Designing a minibinder against a DUF5071 domain-containing protein

The target is a DUF5071 domain-containing protein from Flavobacteriales.

Target sequence: MLSEIPDIENKTEALYLYLQSNASDNEGDSWNYHHNPKIVSHINNLSKDDCENFTSEIWNWKKEIIFDLADPFLHIVNPNLNGSYLYCKLILHMDDMESQEYLIQNIQIIHNIPKKTHPIDFYLDLAKKILTINKKNNENYNYAVEQIRLKIITEKS

Starting binder sequence: SSELIKDIKETLEKAKKEMGDDPLEIKIYNLLKNAYEKIKAGEKLSAEEKKEMLDEIYEGLKEFKASAGNDKEGIVVLMIFEVAYNEIYQAFNQ

Computed backbone of the complex, before any changes:
């Protein structure tokens, strides 16, 4: 297991290698107090060019590896990234119910995505995905759909 | 503005792609399209005329939301219609 993110030129690959090396760590305290702060620090210190590479490349990662970025995305302050957008894109990217049940708990961060920065199709696709897997009487899924609807209707105002 | 006219056009195209043969969906689409055509043509409308058109669309949307309930396809169409309504509202109130 890598104890540090590798110091290599490709900062996105460095992060992937770190996450892959620690994928078998099942300790919640390791993630909360060790891995996530380190991952957040790495992402927050990316240059503009490294942010562009990061946002283009992470969607090619194995789904179990990129899913570990869910909590770090909530803490991004790098001005060249929007953590709330990346989080919502992760909801769109994941296909299994367990991942969706975890991710939708933070759906309200959708309102932190700046207006007029993404096509309406992004939000429509997100709504369609939640509706496809939504159990009709699940309050968390119904809440998520309503938050997406509110974002869509205010997106161009 | 030409940007807002383009936005309304694109939103109506998305609505047409997603909607089906439901008479209420067709009614609302036609109301939105009528408003769009007047905006595109640069037609001079009074404040009262704009309000009447917006109120008619709004009442249609309320009826459609009630009719659609939890139907997944209906909810998607409703979201697109609401975007078009807001774009038209913005165009009328620039």
């Amino acid at each position: 297991m890598l104890s540090e993110i590798p110091d290599i030129e490709n900062k996105t690959e460095a992060l992937y290698l770190y996450l892959q090396s620690n994928a078998s760590d099942n300790e919640g305290d390791s993630w909360n107090y060790h891995h996530n702060p380190k991952i957040v620090s790495h992402i927050n210190n990316l240059s503009k060019d490294d942010c562009e590479n990061f946002t283009s490349e992470i969607w090619n990662w194995k789904k179990e590896i990129i899913f570990d970025l869910a909590d770090p995305f909530l803490h991004i302050v790098n001005p060249n990234l929007n953590g709330s957008y990346l989080y919502c894109k992760l909801i769109l990217h994941m296909d299994d119910m367990e991942s969706q049940e975890y991710l939708i708990q933070n759906i309200q961060i959708i309102h932190n995505i700046p207006k007029k920065t993404h096509p309406i199709d992004f939000y429509l696709d997100l709504a369609k995905k939640i509706l496809t897997i939504n159990k009709k009487n699940n309050e968390n899924y119904n809440y998520a759909v309503e938050q997406i609807r509110l974002k869509i209707i205010t997106e161009k105002s | 503005s030409s940007e807002l006219i383009k936005d309304i056009k694109e939103t109506l195209e998305k609505a047409k792609k997603e909607m089906g043969d439901d008479p209420l969906e067709i009614k609302i689409y036609n109301l939105l399209k009528n408003a769009y055509e007047k905006i595109k043509a640069g037609e001079k409308l009074s404040a009262e005329e704009k309000k009447e058109m917006l109120d008619e669309i709004y009442e249609g949307l309320k009826e459609f939301k009630a009719s659609a309930g939890n139907d997944k396809e209906g909810i998607v169409v409703l979201m697109i219609f609401e975007v078009a309504y807001n774009e038209i509202y913005q165009a009328f109130n620039q």

Every structure and binding effect described here is a computed prediction, not an experimental finding.

Round 1 makes the binder substitutions K14I and I75R. Would you keep this variant or drop it? Prediction: drop it; binding suffers relative to the parent, the best design so far. In the parent, K14 on helix 1 forms a salt bridge with the target's D121, and I75 on helix 4 rests against the target's L131. The variant has no reliable docked position. Isoleucine cannot pair with an aspartate, and arginine brings charge to a hydrophobic contact, so either could be responsible.

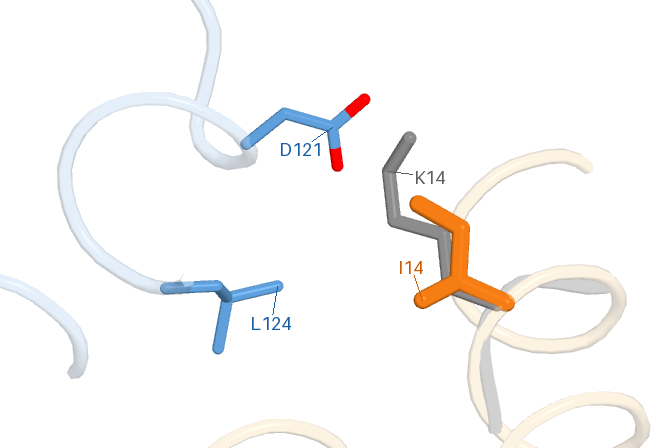
K14I laid onto the parent's pose near target D121 and L124, with the old side chain gray, the new one orange and target residues blue. Throughout, dashed lines are the polar contacts of just the one model drawn; the description keeps to bonds found in a majority of the models.

Round 2 tries E82H with E87Q. Is the pair affinity-enhancing, affinity-reducing or neutral? Prediction: affinity-reducing. Both glutamates sit on binder helix 4. E82 pairs with the target's R149 and touches its I153, while E87 lies along the target's K156 and pairs with its charge. Neither replacement is negatively charged, and the modelled binding mode becomes uncertain. Losing the salt bridges is a plausible cause, though we cannot divide the cost between them.

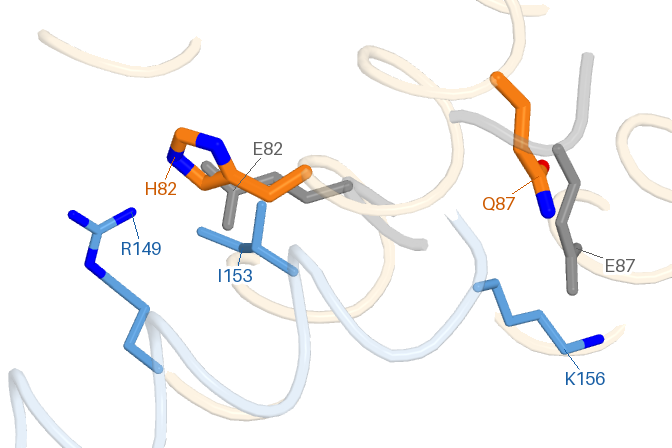
E82H and E87Q with target R149, I153 and K156.

Were the binder to carry I80F and E82Q in round 3, how would it fare? Prediction: likely worse than the parent. Binder I80, on helix 4, makes a hydrophobic contact with target L124. Phenylalanine is also hydrophobic, but its larger, flat ring may fit poorly. Glutamine keeps roughly the shape of E82 without the charge that attracts target R149. No convincing complex emerges to tell these explanations apart.

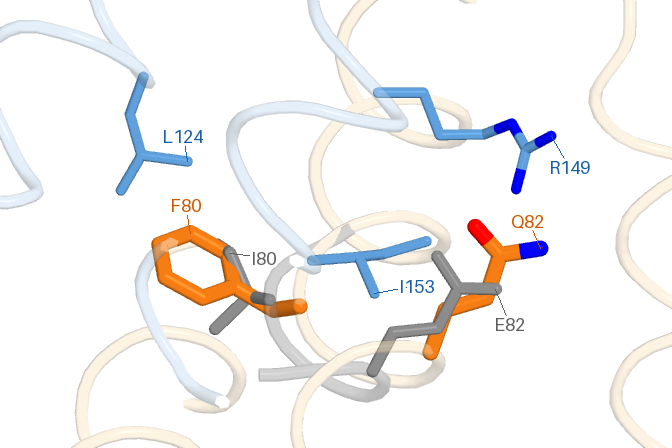
E82Q and I80F with target L124, R149 and I153.

In round 4, do K65R, E82L and N86D improve recognition of the target? Prediction: no, recognition worsens. K65, on binder helix 3, holds a positive charge close to target R149, and arginine retains that charge. Leucine at 82 removes the negative partner of the same target residue. N86, on helix 4, hydrogen-bonds to the backbone of target I153, and aspartate lacks its amide donor. Any of these might hurt, but the variant cannot be placed on the target with confidence.

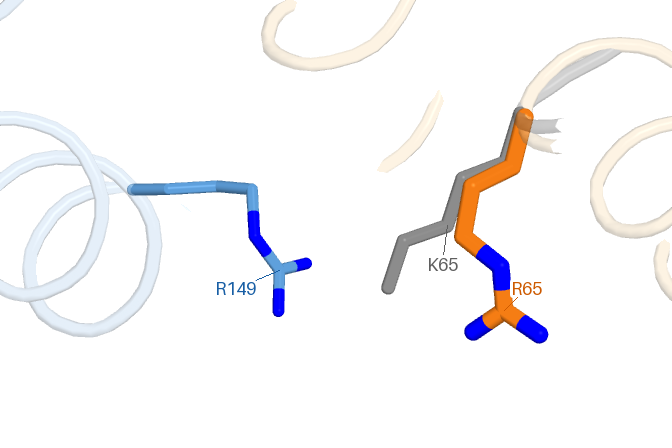
K65R laid onto the parent's pose beside target R149.

Round 5 combines K65H and I80N. Is this better, worse or the same for binding? Prediction: worse. Histidine is mostly neutral and might ease the repulsion between binder position 65 and target R149. Asparagine, however, puts a polar amide where I80 meets target L124, which may outweigh any relief. Without a dependable pose this remains an inference, and the starting design is still the parent.

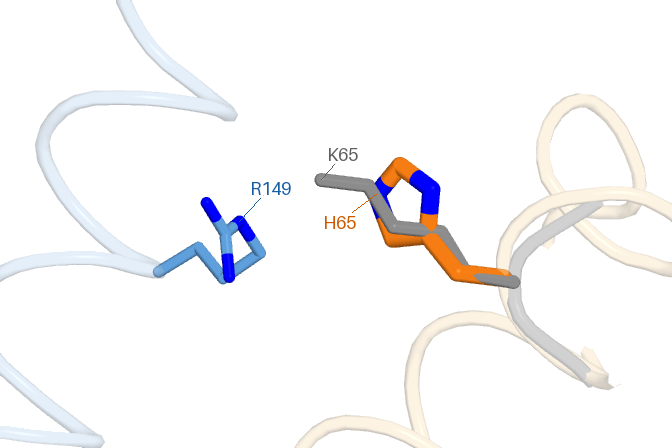
K65H laid onto the parent's pose beside target R149.

Is the interaction likely to be reinforced by N70M in round 6? Prediction: yes, likely reinforced. N70 lies in the binder loop before helix 4 and has no lasting contact with the target. Methionine, longer and nonpolar, reaches target N142 and V145. Nearby, binder K72 loses its hydrogen bond to the backbone of target L131. The new packing may help, although the contacts alone do not establish it as the cause. N70M joins the parent.

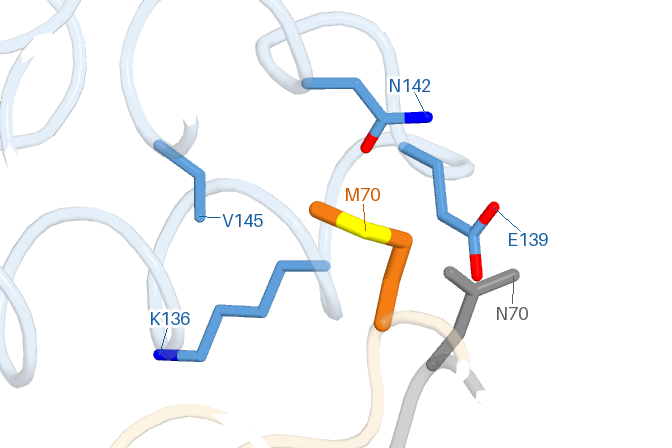
N70M with target K136, E139, N142 and V145.

Round 7 makes the single substitution N86L. Keep it or drop it? Prediction: drop it; binding suffers badly. Leucine cannot reproduce the hydrogen bond from binder N86 to the backbone of target I153, and no trustworthy pose remains. The cost belongs to this substitution, but it could reflect an awkward branched shape as well as the missing bond. It does not follow that every nonpolar residue would fare poorly here.

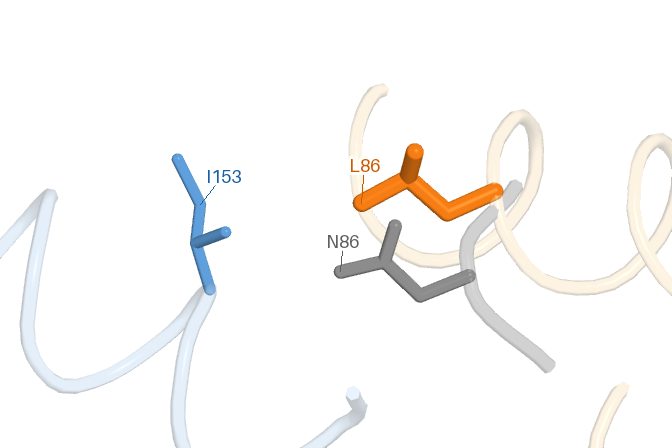
N86L beside target I153.

How would you classify D7E with K65Y in round 8: enhancing, reducing or neutral? Prediction: affinity-enhancing. On binder helix 1, glutamate keeps the salt bridge that D7 makes with target K156, with a longer reach. Tyrosine removes the like charge beside target R149 and lies against that arginine, a pairing that often suits aromatic rings. Elsewhere, binder M79 gains contact with target L124, and binder V83 and N86 with target K156. Exchanging repulsion for packing is an appealing explanation, but D7E may contribute too. Both are carried forward.

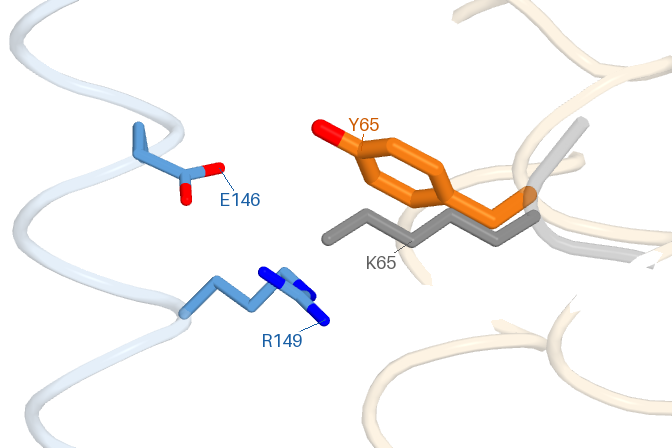
K65Y with target E146 and R149.

If the binder carries E82Q alone in round 9, how does it compare with the parent? Prediction: likely worse. Glutamine still touches target I153, but the salt bridge with target R149 is gone, and a new contact between binder V83 and target I120 does not make up for it. Because the two side chains are so similar in shape, this is good evidence that the negative charge matters. It also fits rounds 2 to 4, which all remove that charge.

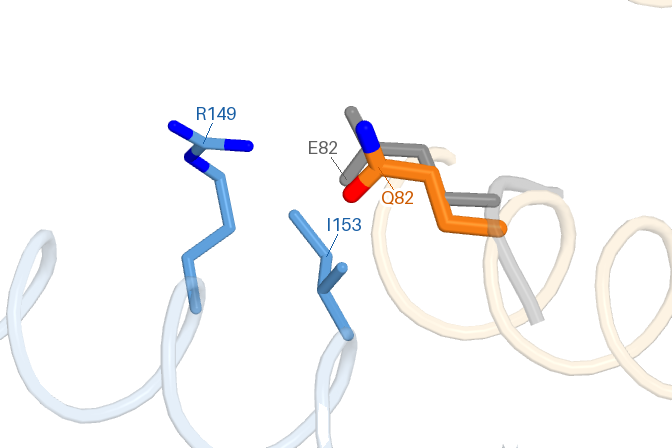
E82Q with target R149 and I153.

Round 10 introduces E7L, K72L and L78F. Do they confer better recognition? Prediction: no, recognition worsens sharply. Leucine at 7 gives up the salt bridge with target K156. In the binder loop, L72 settles against target L131, which K72 only grazes. On helix 4, F78 loses the faint contact L78 has with target R149. The binder also shifts, separating its I75, M79 and E82 from target L131, L124 and I153, respectively. The added hydrophobic contact apparently cannot repay these losses, and no single substitution can be blamed.

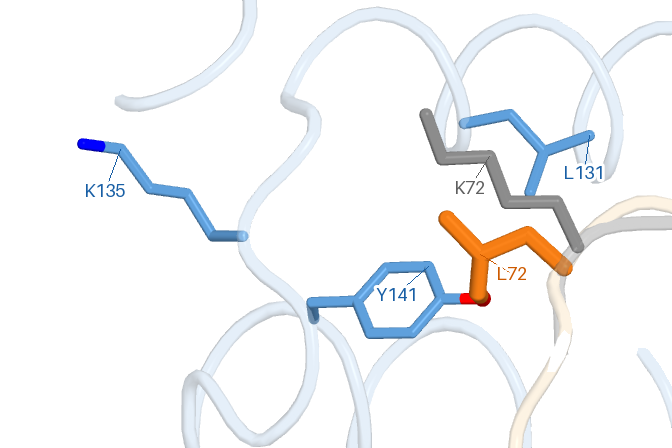
K72L with target L131, K135 and Y141.

Round 11 brings K14W, E18I and M79Q. Better, worse or the same? Prediction: much worse. Binder K14 and E18, both on helix 1, form salt bridges with target D121 and K128, and neither replacement is charged. M79, on helix 4, nestles among target L124, A127, R149 and I152, a largely nonpolar setting that probably suits glutamine poorly. Charge pairing and central packing are disturbed together, and the model finds no clear way to dock the variant.

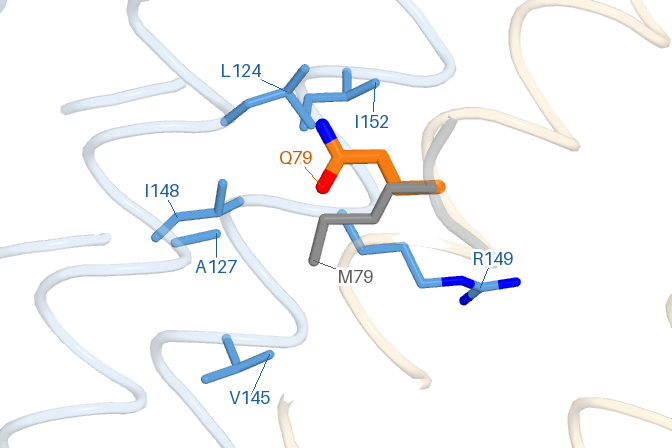
M79Q laid onto the parent's pose among target L124, A127, V145, I148, R149 and I152.

Is V76I, in round 12, likely to strengthen the interaction? Prediction: yes, likely strengthened. V76, on binder helix 4, leans on target K128. Isoleucine keeps that contact and extends to target A127 and L131. It has valine's branching and hydrophobic character with one more carbon, which probably fills spare room against the target helix. V76I is carried forward.

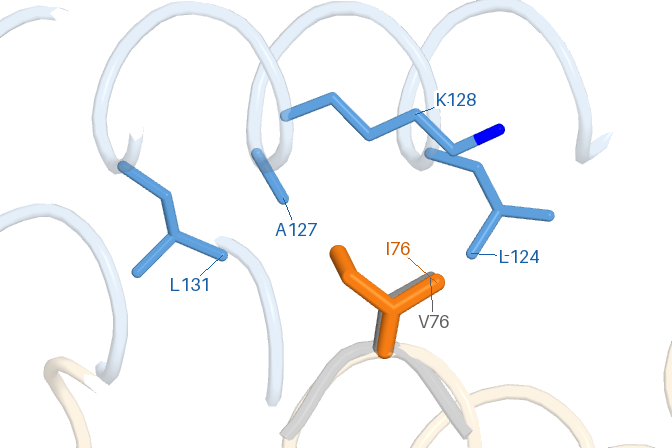
V76I with target L124, A127, K128 and L131.

Would you keep or drop the round 13 variant, with E52K, V83A and N86M? Prediction: keep it; binding improves greatly. Position 52, on binder helix 3, makes no steady target contact with either charge. The smaller A83 still touches target K156. M86 gives up the hydrogen bond to target I153 but lies against target K156 and S157. Binder K14, M79 and E82 also gain packing with target I120, V145 and R149, respectively.

Perhaps alanine lets the helix seat more closely, while flexible methionine fits where leucine did not. An indirect effect of E52K is also possible, so the credit stays shared. The hydrogen bond is evidently dispensable in this setting, and all three substitutions enter the parent.

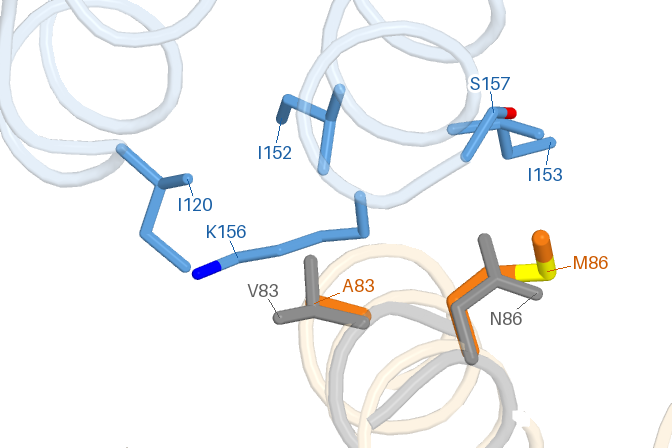
N86M and V83A with target I120, I152, I153, K156 and S157.

Round 14 tests K72R, I76A and E87R. Are they enhancing, reducing or neutral together? Prediction: strongly affinity-reducing. K72R is a conservative exchange at a binder position that just brushes target L131. I76A removes most of the side chain that covers target A127, K128 and L131, and E87R replaces the salt bridge to target K156 with a like charge. These last two seem the likelier causes, but the variant has no well-defined pose in which to check.

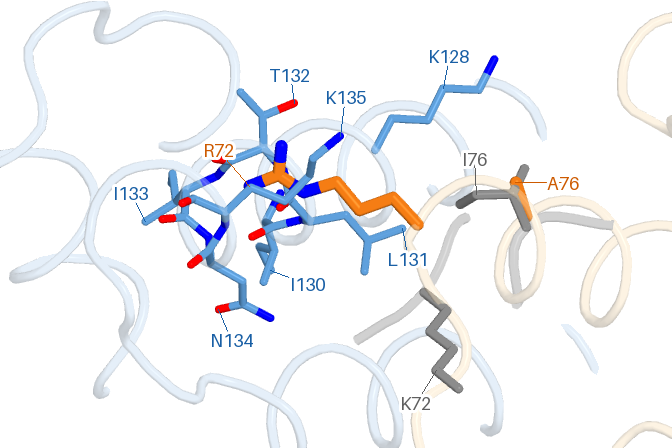
I76A and K72R laid onto the parent's pose near target K128 and I130 through K135.

With M70I, D71P and I80M in round 15, how would the binder fare? Prediction: likely far worse than the parent. Binder M70 lies across target N142, V145 and E146, while its neighbor D71 skims target L131, N134 and N142. Branched isoleucine followed by rigid proline could reshape this loop. Methionine at 80 stays hydrophobic but changes the shape presented to target L124. The docking becomes unreliable, leaving the individual effects unresolved.

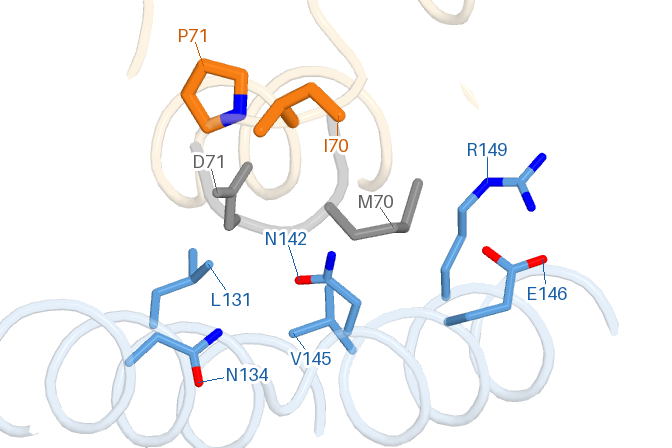
M70I and D71P laid onto the parent's pose near target L131, N134, N142, V145, E146 and R149.

Does M70S, in round 16, improve recognition? Prediction: no; recognition is about the same. Serine keeps the contact with target N142 but loses those with target V145 and E146. The contacts do not explain why this costs so little, given the gain in round 6. Methionine's reach seems unnecessary in the present design. With no clear improvement, the parent keeps M70.

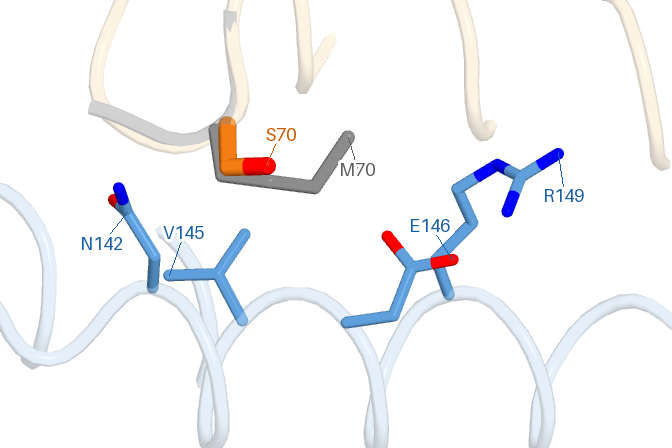
M70S with target N142, V145, E146 and R149.

For round 17, is A83I better, worse or the same for binding? Prediction: much worse. Binder A83 touches only target K156, whereas isoleucine also reaches target I120, L124 and I152. Yet binder K14 loses its contact with target I120, and binder E82 its contact with target I153. The larger side chain probably acts as a wedge, gaining neighbors while loosening the surrounding fit. The parent keeps A83.

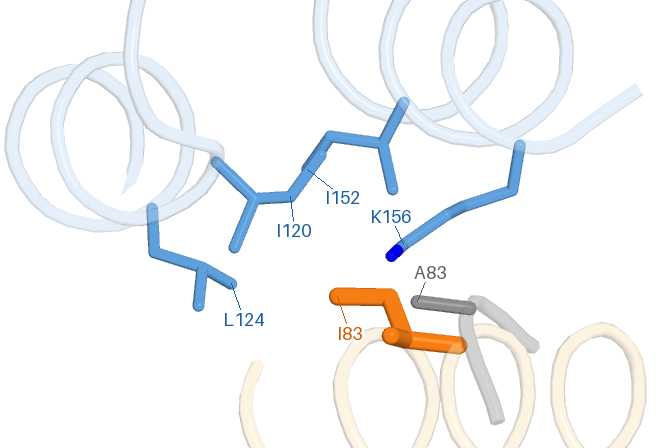
A83I with target I120, L124, I152 and K156.

The best design overall comes from round 13 and carries D7E, E52K, K65Y, N70M, V76I, V83A and N86M. It is predicted to bind far better than the start, with a confidently modelled interface.

Final binder sequence: SSELIKEIKETLEKAKKEMGDDPLEIKIYNLLKNAYEKIKAGEKLSAEEKKKMLDEIYEGLKEFYASAGMDKEGIIVLMIFEAAYMEIYQAFNQ

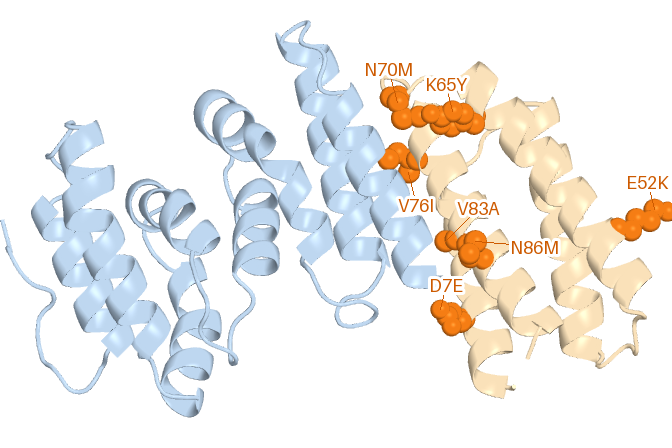
The whole final complex, with the target pale blue, the binder pale orange and side chains that differ from the start as orange spheres.

What, then, does this target want? The predictions favor a well-fitted hydrophobic face on binder helix 4. I75, I76, M79 and I80 together cover the surface formed by target L124, A127, L131, V145, I148 and I152, with isoleucine preferred to valine at 76. They favor a small residue at 83 and, alongside it, methionine at 86, which lies next to binder Q90 and its hydrogen bond to the backbone of target K156.

Around that face, the predictions favor complementary charges: binder E82 for target R149, E7 and E87 for target K156, K14 for target D121, and E18 for target K128. Only the charge at 82 is tested alone. The best design also sets tyrosine at 65 against target R149, while loop position 70 accepts methionine or serine.

The predictions argue against neutralizing E82, putting isoleucine at 83 or replacing N86 with leucine. Less directly, they discourage removing the other salt bridges, adding polar groups to the hydrophobic face and stiffening the loop. Extra contacts appear to help only when the rest of the interface stays seated.